Target, the chaperone protein TorD from an unclassified Desulfuromonas: MLHVSQRRQLYAMFSTLFSYPDRVILEQLVSGQLLQPAQLLDQDAQLPKLAGENDLEALQVAFTDLFINRRGGVPAPPYGSVYLDAGEQLHGPSTGEVAQAYQAAGLVFEQSSTEPADFLATELEFLYFLVGKEEQGFERRDLQAAQSAVIRQARFFQRLFAPWIPEFCGRIAAEPSAHPVYAWAAARLACFCATEQEWLTKIAPE

Starting antibody Fv: VH: QVQLQESGPGLVKPSETLSLTCSISGVTSLFIFISWIRQSPGKGLEWIGYIVYNGYTSYNPSLKSRLTISVDTSKNQFSLKITSVTAADTAVYYCASTGEDNPTALHYWGQGTPVTVSS VL: EIVLTQSPATLSVSPGGRASLSCRASQSVDDDLSWYQQKPGQAPRLVIYGASKRATDISPRFSGSRSGTDFNLTISRMQSGDFAVYFCQQDYSRHLTFGQGTKLEIK

A model of the two together, with the target as the first chain:
């Protein structure tokens, strides 16, 4: 059973892992700091090894080839509408549902971003914020705020997140050229998604 | 309807760890706070700490360094551990919960379990 | 730490009489104060919560009130089952505290 603070750490880790890599992300990967929360899922987890600080371009190319743009088709586009809506295209009806969920929670994510609302890292960040609201509700002894946060987590997770994450992770696992960091991350995300689905079904049944 | 029952060893040796379990039944919501409270012979009530279903805890600052409170939601069980016990830890130990819609007051109590710390 | 000071330490009341027990908080706790009754050999029992609300199955002879940081428990027409130790408790803070208790005994 994961504590609420541990759930927050995992959402933050995956949001960072599936963001476009920069120098800060690379340094956190090389130091092992970014991936420490993964041990909450499996104490014996082996962290992927990186060649060193000069691998930023290689990681950025790997990210782009796997998720954004590749000759012959992108293996695993990290957008919910590709998997949930007909036509496998960006900006489908589910993209609008995700944006509506953000706004209904009173939270505005980077409106200047060129990414669709259902970009994986953004959805993970949203779940991170909702878990934070749950924790804050209990810290402040505001049970209504805590209950509202849990209900929003379950509704968003079960309707707009979990239905596509297994297929997304499966496409990464099936890609022979996927960078080991992303293959590792996808396996752990699939595990975390299954664990969270069981938990949210238990605590917010209706 | 909500019922709580404490269990655990009634005798613990000094310097060892006191370990108790609270079983809860009859709940329809996990949105409750479970507190551990103790009462030394002839004295008042001392709050030890509470836990929530998601693992969030709050501990009495005077005991915090020796406390662990945990939850197993699959068994509806809550546990208390106090390490390095002394005679001062001899007390009747209670678990108690808030109401299912109410974050205040301890609406439901267990019967209490006496624990003696003695050689 | 929020300290709850109860007075008097012991209160003697004749059967049929009226008892008034005091609890003072060291700082504001809003209405997040409750009263518990404890008889010898028994667990505490919630009597009043939210400063003035009676718990389930508590006689209307029990009433609670608040004036600022001063809280009172009043018991009218005292019956034999009302003689016990009474504790106040705050849960305004995530660090809960109890008052030291008032023993209510037969005069």
């Amino acid at each position: 059973m994961l504590h609420v603070s541990q759930r927050r750490q995992l959402y933050a880790m995956f949001s960072t892992l599936f963001s476009y890599p920069d120098r800060v992300i690379l340094e956190q990967l090389v130091s092992g700091q970014l991936l420490q929360p993964a041990q909450l899922l499996d104490q014996d987890a082996q962290l992927p090894k990186l060649a060193g600080e000069n691998d930023l371009e290689a990681l950025q190319v790997a990210f782009t080839d796997l998720f954004i743009n590749r000759r012959g088709g992108v293996p695993a586009p990290p957008y919910g509408s590709v998997y949930l809506d007909a036509g496998e295209q960006l900006h489908g009806p589910s993209t609008g549902e995700v944006a509506q969920a953000y706004q209904a929670a009173g939270l505005v994510f980077e409106q200047s971003s060129t990414e669709p609302a259902d970009f994986l890292a953004t959805e993970l960040e949203f779940l991170y914020f909702l878990v934070g609201k749950e924790e804050q509700g209990f810290e402040r002894r505001d049970l209504q705020a805590a209950q509202s946060a849990v209900i929003r987590q379950a509704r968003f997770f079960q309707r707009l997140f979990a239905p596509w994450i297994p297929e997304f992770c499966g496409r990464i696992a099936a890609e022979p050229s996927a960078h080991p960091v992303y293959a590792w991350a996808a396996a752990r995300l699939a595990c975390f998604c299954a664990t969270e689905q069981e938990w949210l079904t238990k605590i917010a049944p209706e | 309807q909500v019922q709580l029952q404490e269990s655990g060893p009634g005798l613990v040796k000094p310097s060892e760890t006191l370990s108790l379990t609270c079983s809860i039944s009859g709940v329809t919501s996990l949105f409750i706070f479970i507190s551990w409270i103790r009462q030394s012979p002839g004295k008042g009530l001392e709050w030890i700490g509470y836990i929530v279903y998601n693992g969030y805890t709050s501990y009495n600052p005077s005991l915090k360094s020796r406390l662990t409170i945990s939850v197993d939601t699959s068994k509806n069980q809550f546990s208390l551990k106090i390490t390095s016990v002394t005679a001062a830890d001899t007390a009747v130990y209670y678990c108690a919960s808030t109401g299912e819609d109410n974050p205040t007051a301890l609406h439901y109590w267990g019967q209490g379990t006496p624990v003696t710390v003695s050689s | 730490e929020i300290v709850l000071t109860q007075s008097p330490a012991t209160l003697s009341v004749s059967p049929g009489g009226r008892a008034s027990l005091s609890c003072r908080a060291s700082q504001s706790v809003d209405d997040d104060l409750s009263w518990y009754q404890q008889k010898p050999g028994q667990a505490p029992r919630l009597v009043i919560y939210g400063a003035s609300k009676r718990a389930t199955d508590i006689s209307p002879r029990f009433s609670g009130s608040r004036s600022g940081t001063d809280f009172n428990l009043t018991i009218s027409r005292m019956q034999s089952g009302d003689f016990a130790v009474y504790f106040c408790q705050q849960d305004y803070s995530r660090h809960l505290t109890f008052g030291q208790g008032t023993k209510l005994e037969i005069k």

The site was mostly helical. It took in TorD's stretch from E134 to V150, where hydrophobic F138 and L143 lay among charged E139 and R141, along with W199, K202 and I203 near the C terminus and a few N-terminal residues. The starting antibody met it mainly through the heavy chain.

Antibody residues carry the prefix H: (heavy) or L: (light), TorD residues have none, and numbering is sequential along each chain. All structures and outcomes here are computed predictions, with no experiment behind them.

## Variant 1: H:V52D

The replacement H:V52D, in CDR-H2, made the modelled interaction far weaker than that of the starting design. The valine had rested against F138, whereas with aspartate the complex could not be reliably placed. Burying a negative charge against an aromatic ring was the likely cost, and the valine stayed.

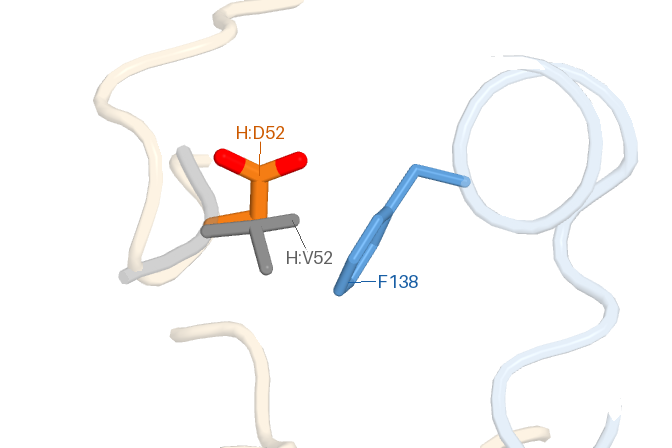
H:V52D beside F138, with the old side chain in gray, the new one in orange and the target in blue. Throughout, dashed lines are the polar contacts of just the one model drawn; the text follows the consensus of the predictions, so the two can differ.

## Variant 2: H:L30F/L:H95Y

H:L30F/L:H95Y, in CDR-H1 and CDR-L3, came out ahead in the prediction. H:L30 had touched I203, and the larger phenylalanine reached K202 as well. Neither residue at L:95 held a lasting contact with TorD, although neighboring L:L96 now met R141, and H:F31 reached P205.

An aromatic ring could plausibly cover both the isoleucine and the lysine's hydrocarbon stem, but an indirect light-chain effect was also possible. Both replacements were carried forward.

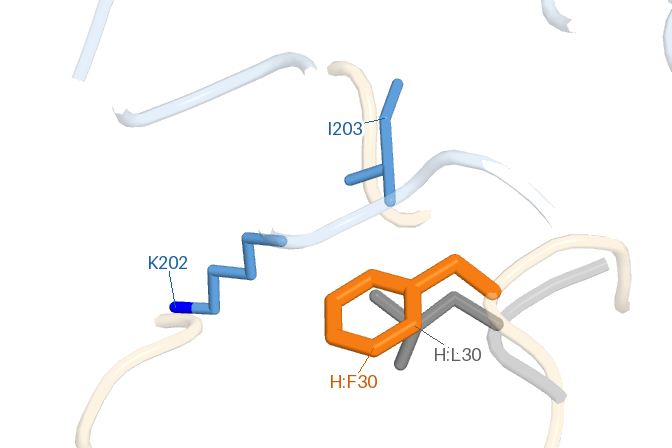
H:L30F with target residues K202 and I203.

## Variant 3: H:F33Y/H:Y53L

The calculation put H:F33Y/H:Y53L, in CDR-H1 and CDR-H2, about level with the best design so far. Tyrosine at H:33 kept the contacts with F138 and R141, reached L143 and hydrogen-bonded to the F138 backbone. Leucine at H:53 only grazed M1 and W199, as the tyrosine did by this stage.

Meanwhile, H:Y50 lost its own hydrogen bond to the F138 backbone, H:F31 left P205 and H:T73 left W199. Gains and losses may have cancelled, and neither replacement was kept.

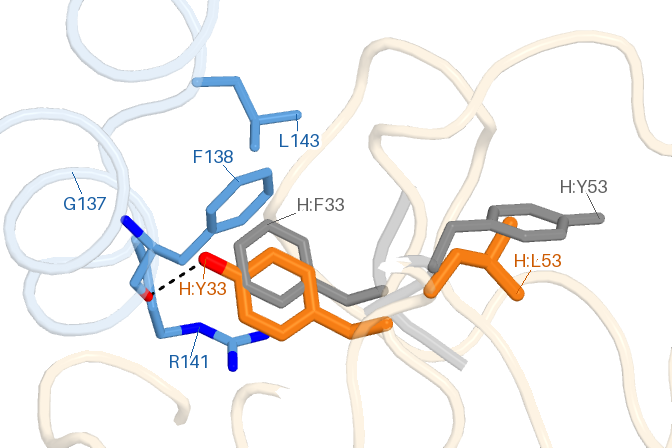
H:F33Y/H:Y53L with target residues G137, F138, R141 and L143.

## Variant 4: H:Y50E

With H:Y50E in CDR-H2, the modelled interaction got stronger. The tyrosine's hydrogen bond to the F138 backbone gave way to a salt bridge between glutamate and R141. Nearby packing shifted: L143 met H:F33 instead of H:F31 and H:P103, H:F31 gained A146, and H:Y56 lost E135.

This replacement came alone, so the gain belonged to it. The likeliest reason was that R141, already surrounded by antibody residues, received an opposite charge to pair with. The glutamate was retained.

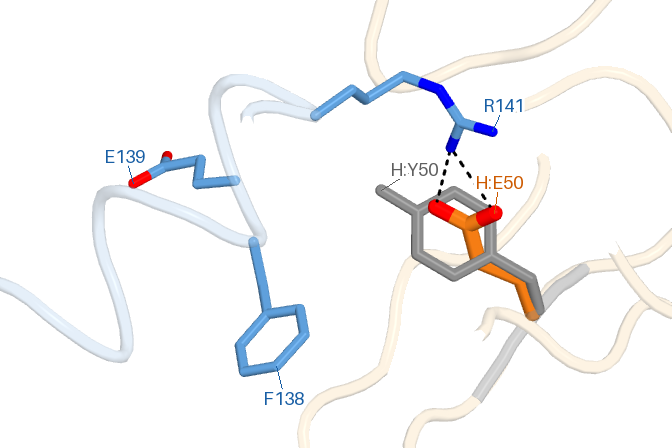
H:Y50E with target residues F138, E139 and R141.

## Variant 5: H:T104R/L:R94A

H:T104R/L:R94A, in CDR-H3 and CDR-L3, was disfavored by the calculation. H:T104 had leaned on L143. The arginine instead lay against R141 and hydrogen-bonded to its backbone, bringing like charges close together. Alanine at L:94 gave up a salt bridge to E139, and the backbone hydrogen bond between L:D91 and R141 disappeared.

Both changes looked electrostatically costly, though their shares could not be separated. The pair was dropped.

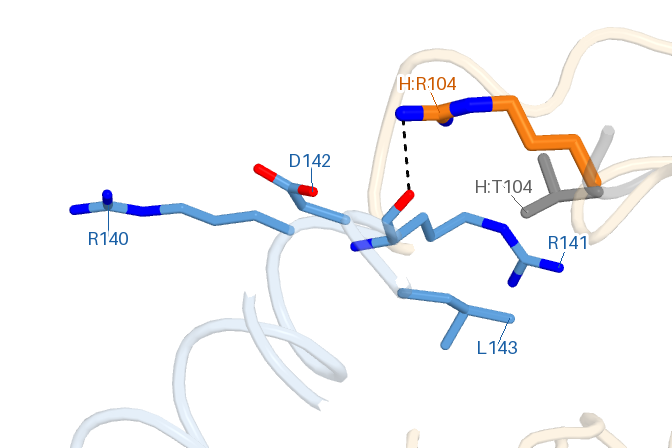
H:T104R with target residues R140, R141, D142 and L143.

## Variant 6: H:N54Q/H:P103A

The calculation favored H:N54Q/H:P103A, in CDR-H2 and CDR-H3. Glutamine preserved the main-chain hydrogen bond with V4 and the contact with F138, while trading the asparagine's E134 hydrogen bond and V4 packing for contact with W199. Alanine at H:103 merely brushed L143, where the proline had no longer held a stable contact.

Next door, H:N102 gained contacts with L143 and Q144, and H:Y56 regained E135, although H:T73 lost its hydrogen bond to K202. Removing the rigid proline may have let CDR-H3 settle differently, but either replacement could have been responsible. Both joined the best design so far.

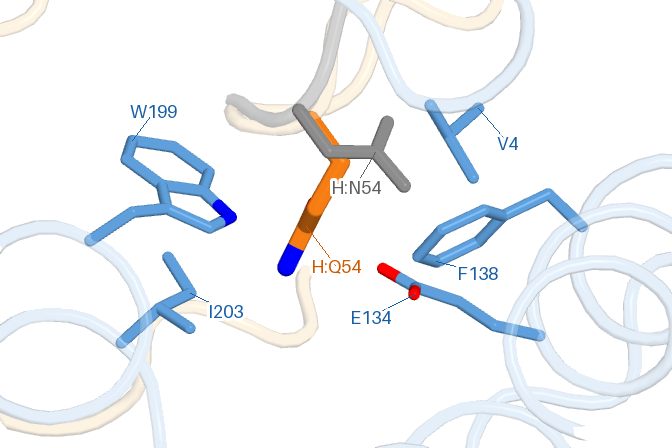
H:N54Q with target residues V4, E134, F138, W199 and I203.

## Variant 7: H:F31Y/H:G55Q

H:F31Y/H:G55Q, in CDR-H1 and CDR-H2, came out far behind in the prediction. H:F31 had nestled among F138, A146, Q147, V150 and P205; tyrosine lost A146 and P205 and picked up I203. Glutamine at H:55 hydrogen-bonded with TorD's M1 and H3, where glycine had hardly made contact. Elsewhere, H:T73, H:N102 and H:T104 lost their contacts with W199, Q144 and L143, respectively.

A hydroxyl may have been unwelcome in the largely nonpolar patch, or a side chain at H:55 may have strained the loop. Neither replacement went forward.

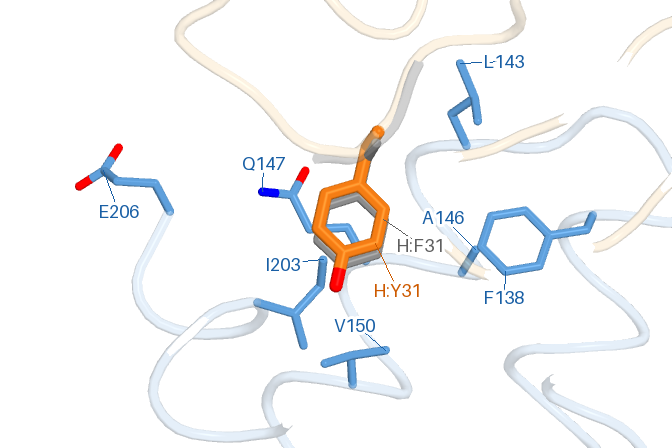
H:F31Y with target residues including F138, A146, Q147, V150 and I203.

## Variant 8: H:T104V

The CDR-H3 replacement H:T104V left the modelled interaction essentially unchanged. Valine, similar in shape to threonine, kept the L143 contact and rested against R141 in place of a backbone hydrogen bond. L:D91 also lost its bond to R141, while H:T73 regained one to K202. The exchange appeared roughly even, and threonine stayed.

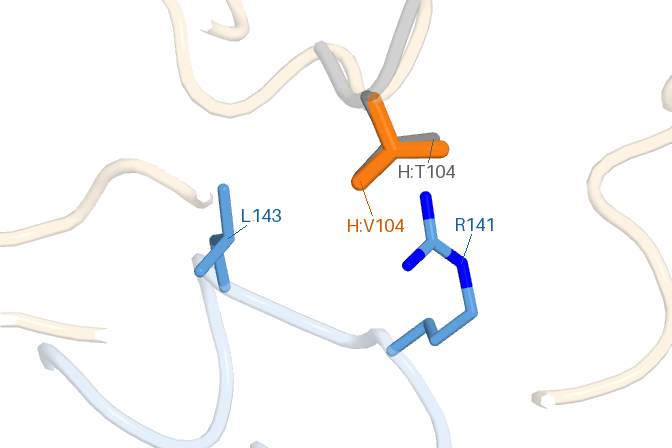
H:T104V with target residues R141 and L143.

## Variant 9: H:I32S

H:I32S, in CDR-H1, was neither favored nor disfavored by the calculation. Isoleucine and serine both just skimmed L143, and the only contact gained was a hydrogen bond from H:T73 to K202. Despite lying between well-engaged phenylalanines, this side chain seemed to contribute little to the interface. The serine was not adopted.

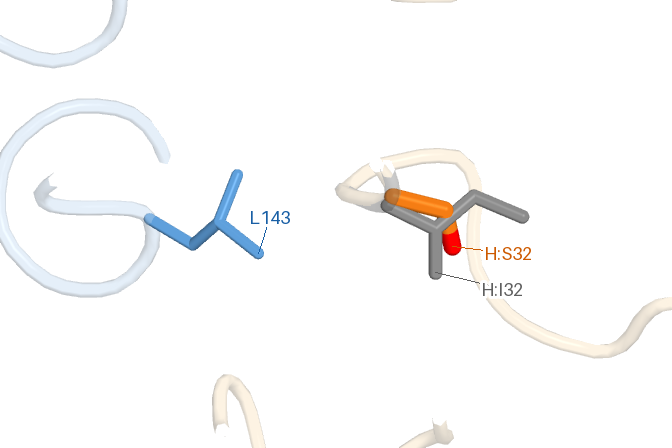
H:I32S with target residue L143.

## Variant 10: H:G55N

The modelled interaction got weaker with H:G55N in CDR-H2. Where glycine had only grazed TorD's H3, asparagine pressed against M1 and H3 and formed a backbone hydrogen bond with the latter. H:Y56 also gained V4.

These added contacts did not explain the result. Glycine allows backbone shapes that are costly for other residues, and a need for that freedom would fit both this variant and the earlier one containing H:G55Q. Glycine remained.

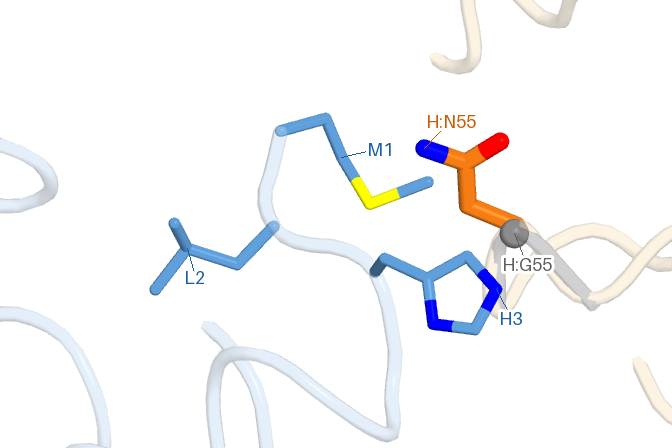
H:G55N with target residues M1, L2 and H3.

## Variant 11: H:F31L/H:N102H

In the prediction, H:F31L/H:N102H, in CDR-H1 and CDR-H3, fell behind the best design so far. Leucine still touched F138, A146 and Q147 but no longer reached V150 or P205. Histidine kept L143 and the hydrogen bond to Q147 while losing the one to Q144, and L:D91 lost its bond to R141.

Leucine may have underfilled the space that phenylalanine occupied, although the histidine could also have contributed. Both were set aside.

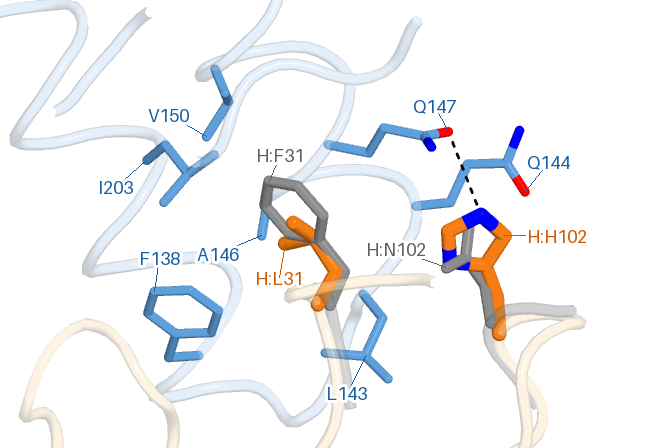
H:F31L/H:N102H with target residues including F138, L143, Q144, Q147 and V150.

## Variant 12: H:Y53F/H:D101S

H:Y53F/H:D101S, in CDR-H2 and CDR-H3, made little difference to the calculation. Phenylalanine had the same glancing contact with M1 and W199 as tyrosine, and neither residue at H:101 engaged TorD consistently. H:T73 gained a backbone hydrogen bond with K202, while H:N102 lost its bond to Q144. The hydroxyl at H:53 and the charge at H:101 both seemed dispensable, but the pair was not kept.

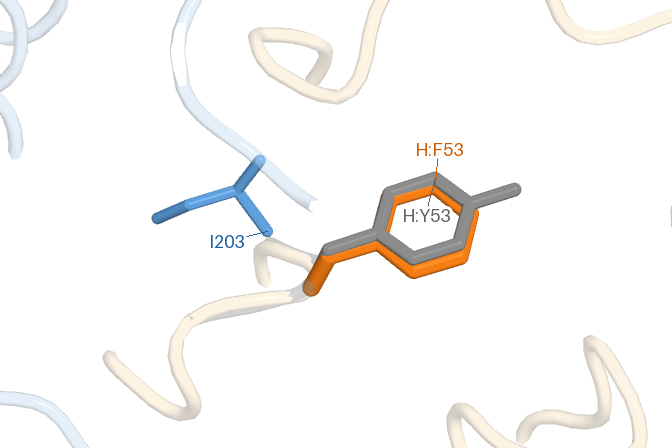
H:Y53F with target residue I203.

## Variant 13: H:Y53N

At the same CDR-H2 position, H:Y53N was strongly disfavored by the calculation. Asparagine itself lost only a faint contact with W199, too little to explain the result. However, H:F30 shifted from K202 toward Q147, V150 and I151, and H:T73 came away from W199.

Since leucine and phenylalanine had been tolerated in paired variants, hydrophobic bulk at H:53 may have supported the surrounding loops in a way that small, polar asparagine could not. Tyrosine stayed.

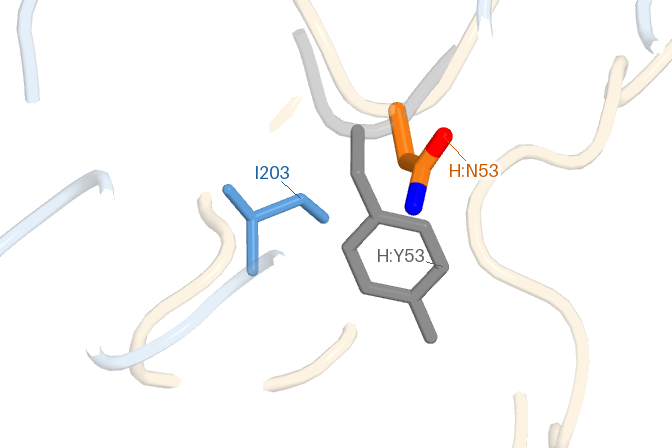
H:Y53N with target residue I203.

## Variant 14: H:Q54A

H:Q54A, in CDR-H2, finished about even in the prediction. Alanine kept the main-chain hydrogen bond with V4 and the contact with F138 but did not reach W199. H:Y56 lost E135, and H:T73 gained a hydrogen bond to K202.

A bond between backbones needs no long side chain, which may be why the truncation was tolerated. It also suggested that glutamine's reach to W199 had not been essential to the gain in variant 6. Glutamine was left in place.

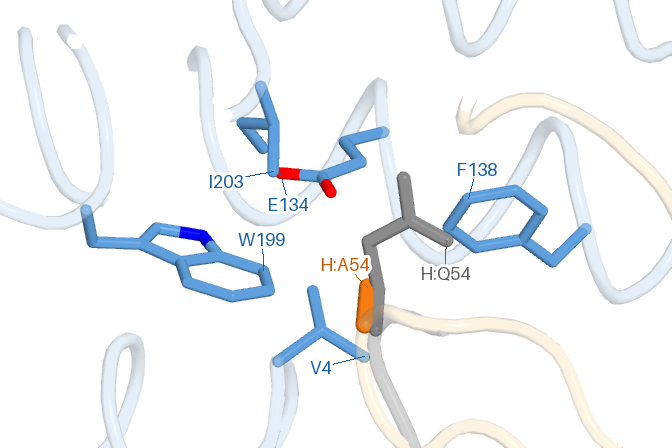
H:Q54A with target residues V4, E134, F138, W199 and I203.

## Variant 15: H:N102D

With H:N102D in CDR-H3, the modelled interaction stayed about as strong. Asparagine had touched L143 and hydrogen-bonded to Q144 and Q147, whereas aspartate held no persistent contact. Those bonds may have been worth little overall, since polar groups at a surface can bond to water instead. The replacement was not carried forward.

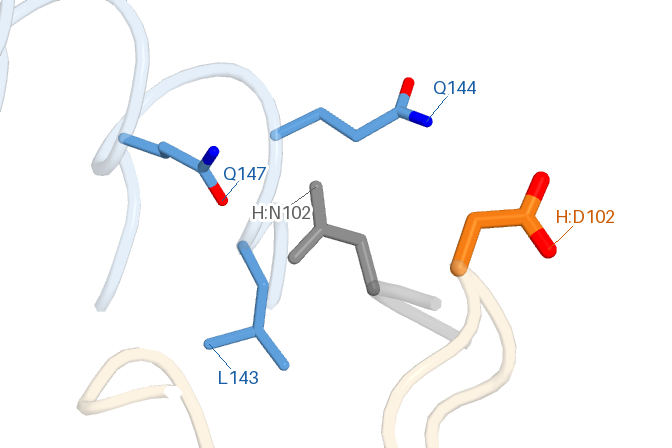
H:N102D with target residues L143, Q144 and Q147.

## The final design

The overall best was variant 6, carrying H:L30F/H:Y50E/H:N54Q/H:P103A/L:H95Y. It came out far ahead of the starting design in the prediction, with a confidently modelled interface.

Final sequences: VH: QVQLQESGPGLVKPSETLSLTCSISGVTSFFIFISWIRQSPGKGLEWIGEIVYQGYTSYNPSLKSRLTISVDTSKNQFSLKITSVTAADTAVYYCASTGEDNATALHYWGQGTPVTVSS VL: EIVLTQSPATLSVSPGGRASLSCRASQSVDDDLSWYQQKPGQAPRLVIYGASKRATDISPRFSGSRSGTDFNLTISRMQSGDFAVYFCQQDYSRYLTFGQGTKLEIK

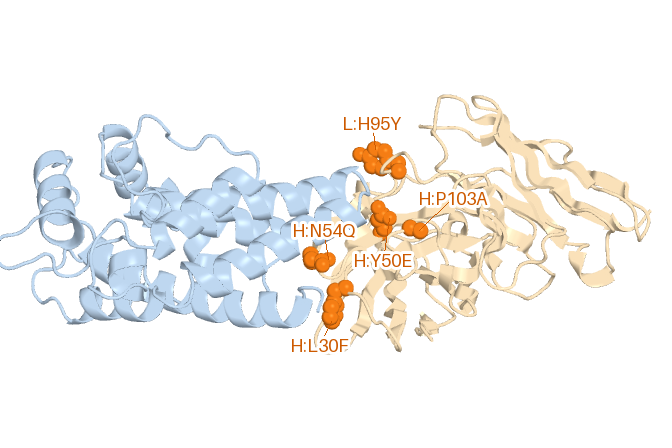
The whole final complex, with TorD in pale blue, the antibody in pale orange and the side chains that differ from the start as orange spheres.

## What TorD wants from a binder

The predictions favored a hydrophobic center around F138, formed by H:F31, H:F33, H:V52 and H:Y56, with complementary charges beside it. Glutamate at H:50, facing R141, was the only gain traced to a single replacement, while L:R94 paired with E139. Around this center, H:F30 covered K202 and I203, framework residue H:T73 met W199, and the backbone of H:54 bonded to V4 with either glutamine or alanine. H:F30 and L:Y95 were favored only as a pair, as were H:Q54 and H:A103.

The calculation also preferred glycine at H:55 and a bulky hydrophobic residue at H:53, although both made little contact. It tolerated serine at H:32, aspartate at H:102 and valine at H:104.

The clearest things to avoid were a negative charge at H:52 and asparagine at H:53 or H:55. Paired variants also argued, less directly, against tyrosine or leucine at H:31, a positive charge beside R141, and losing the salt bridge to E139. Extra hydrogen bonds alone were a poor guide to a stronger predicted interaction.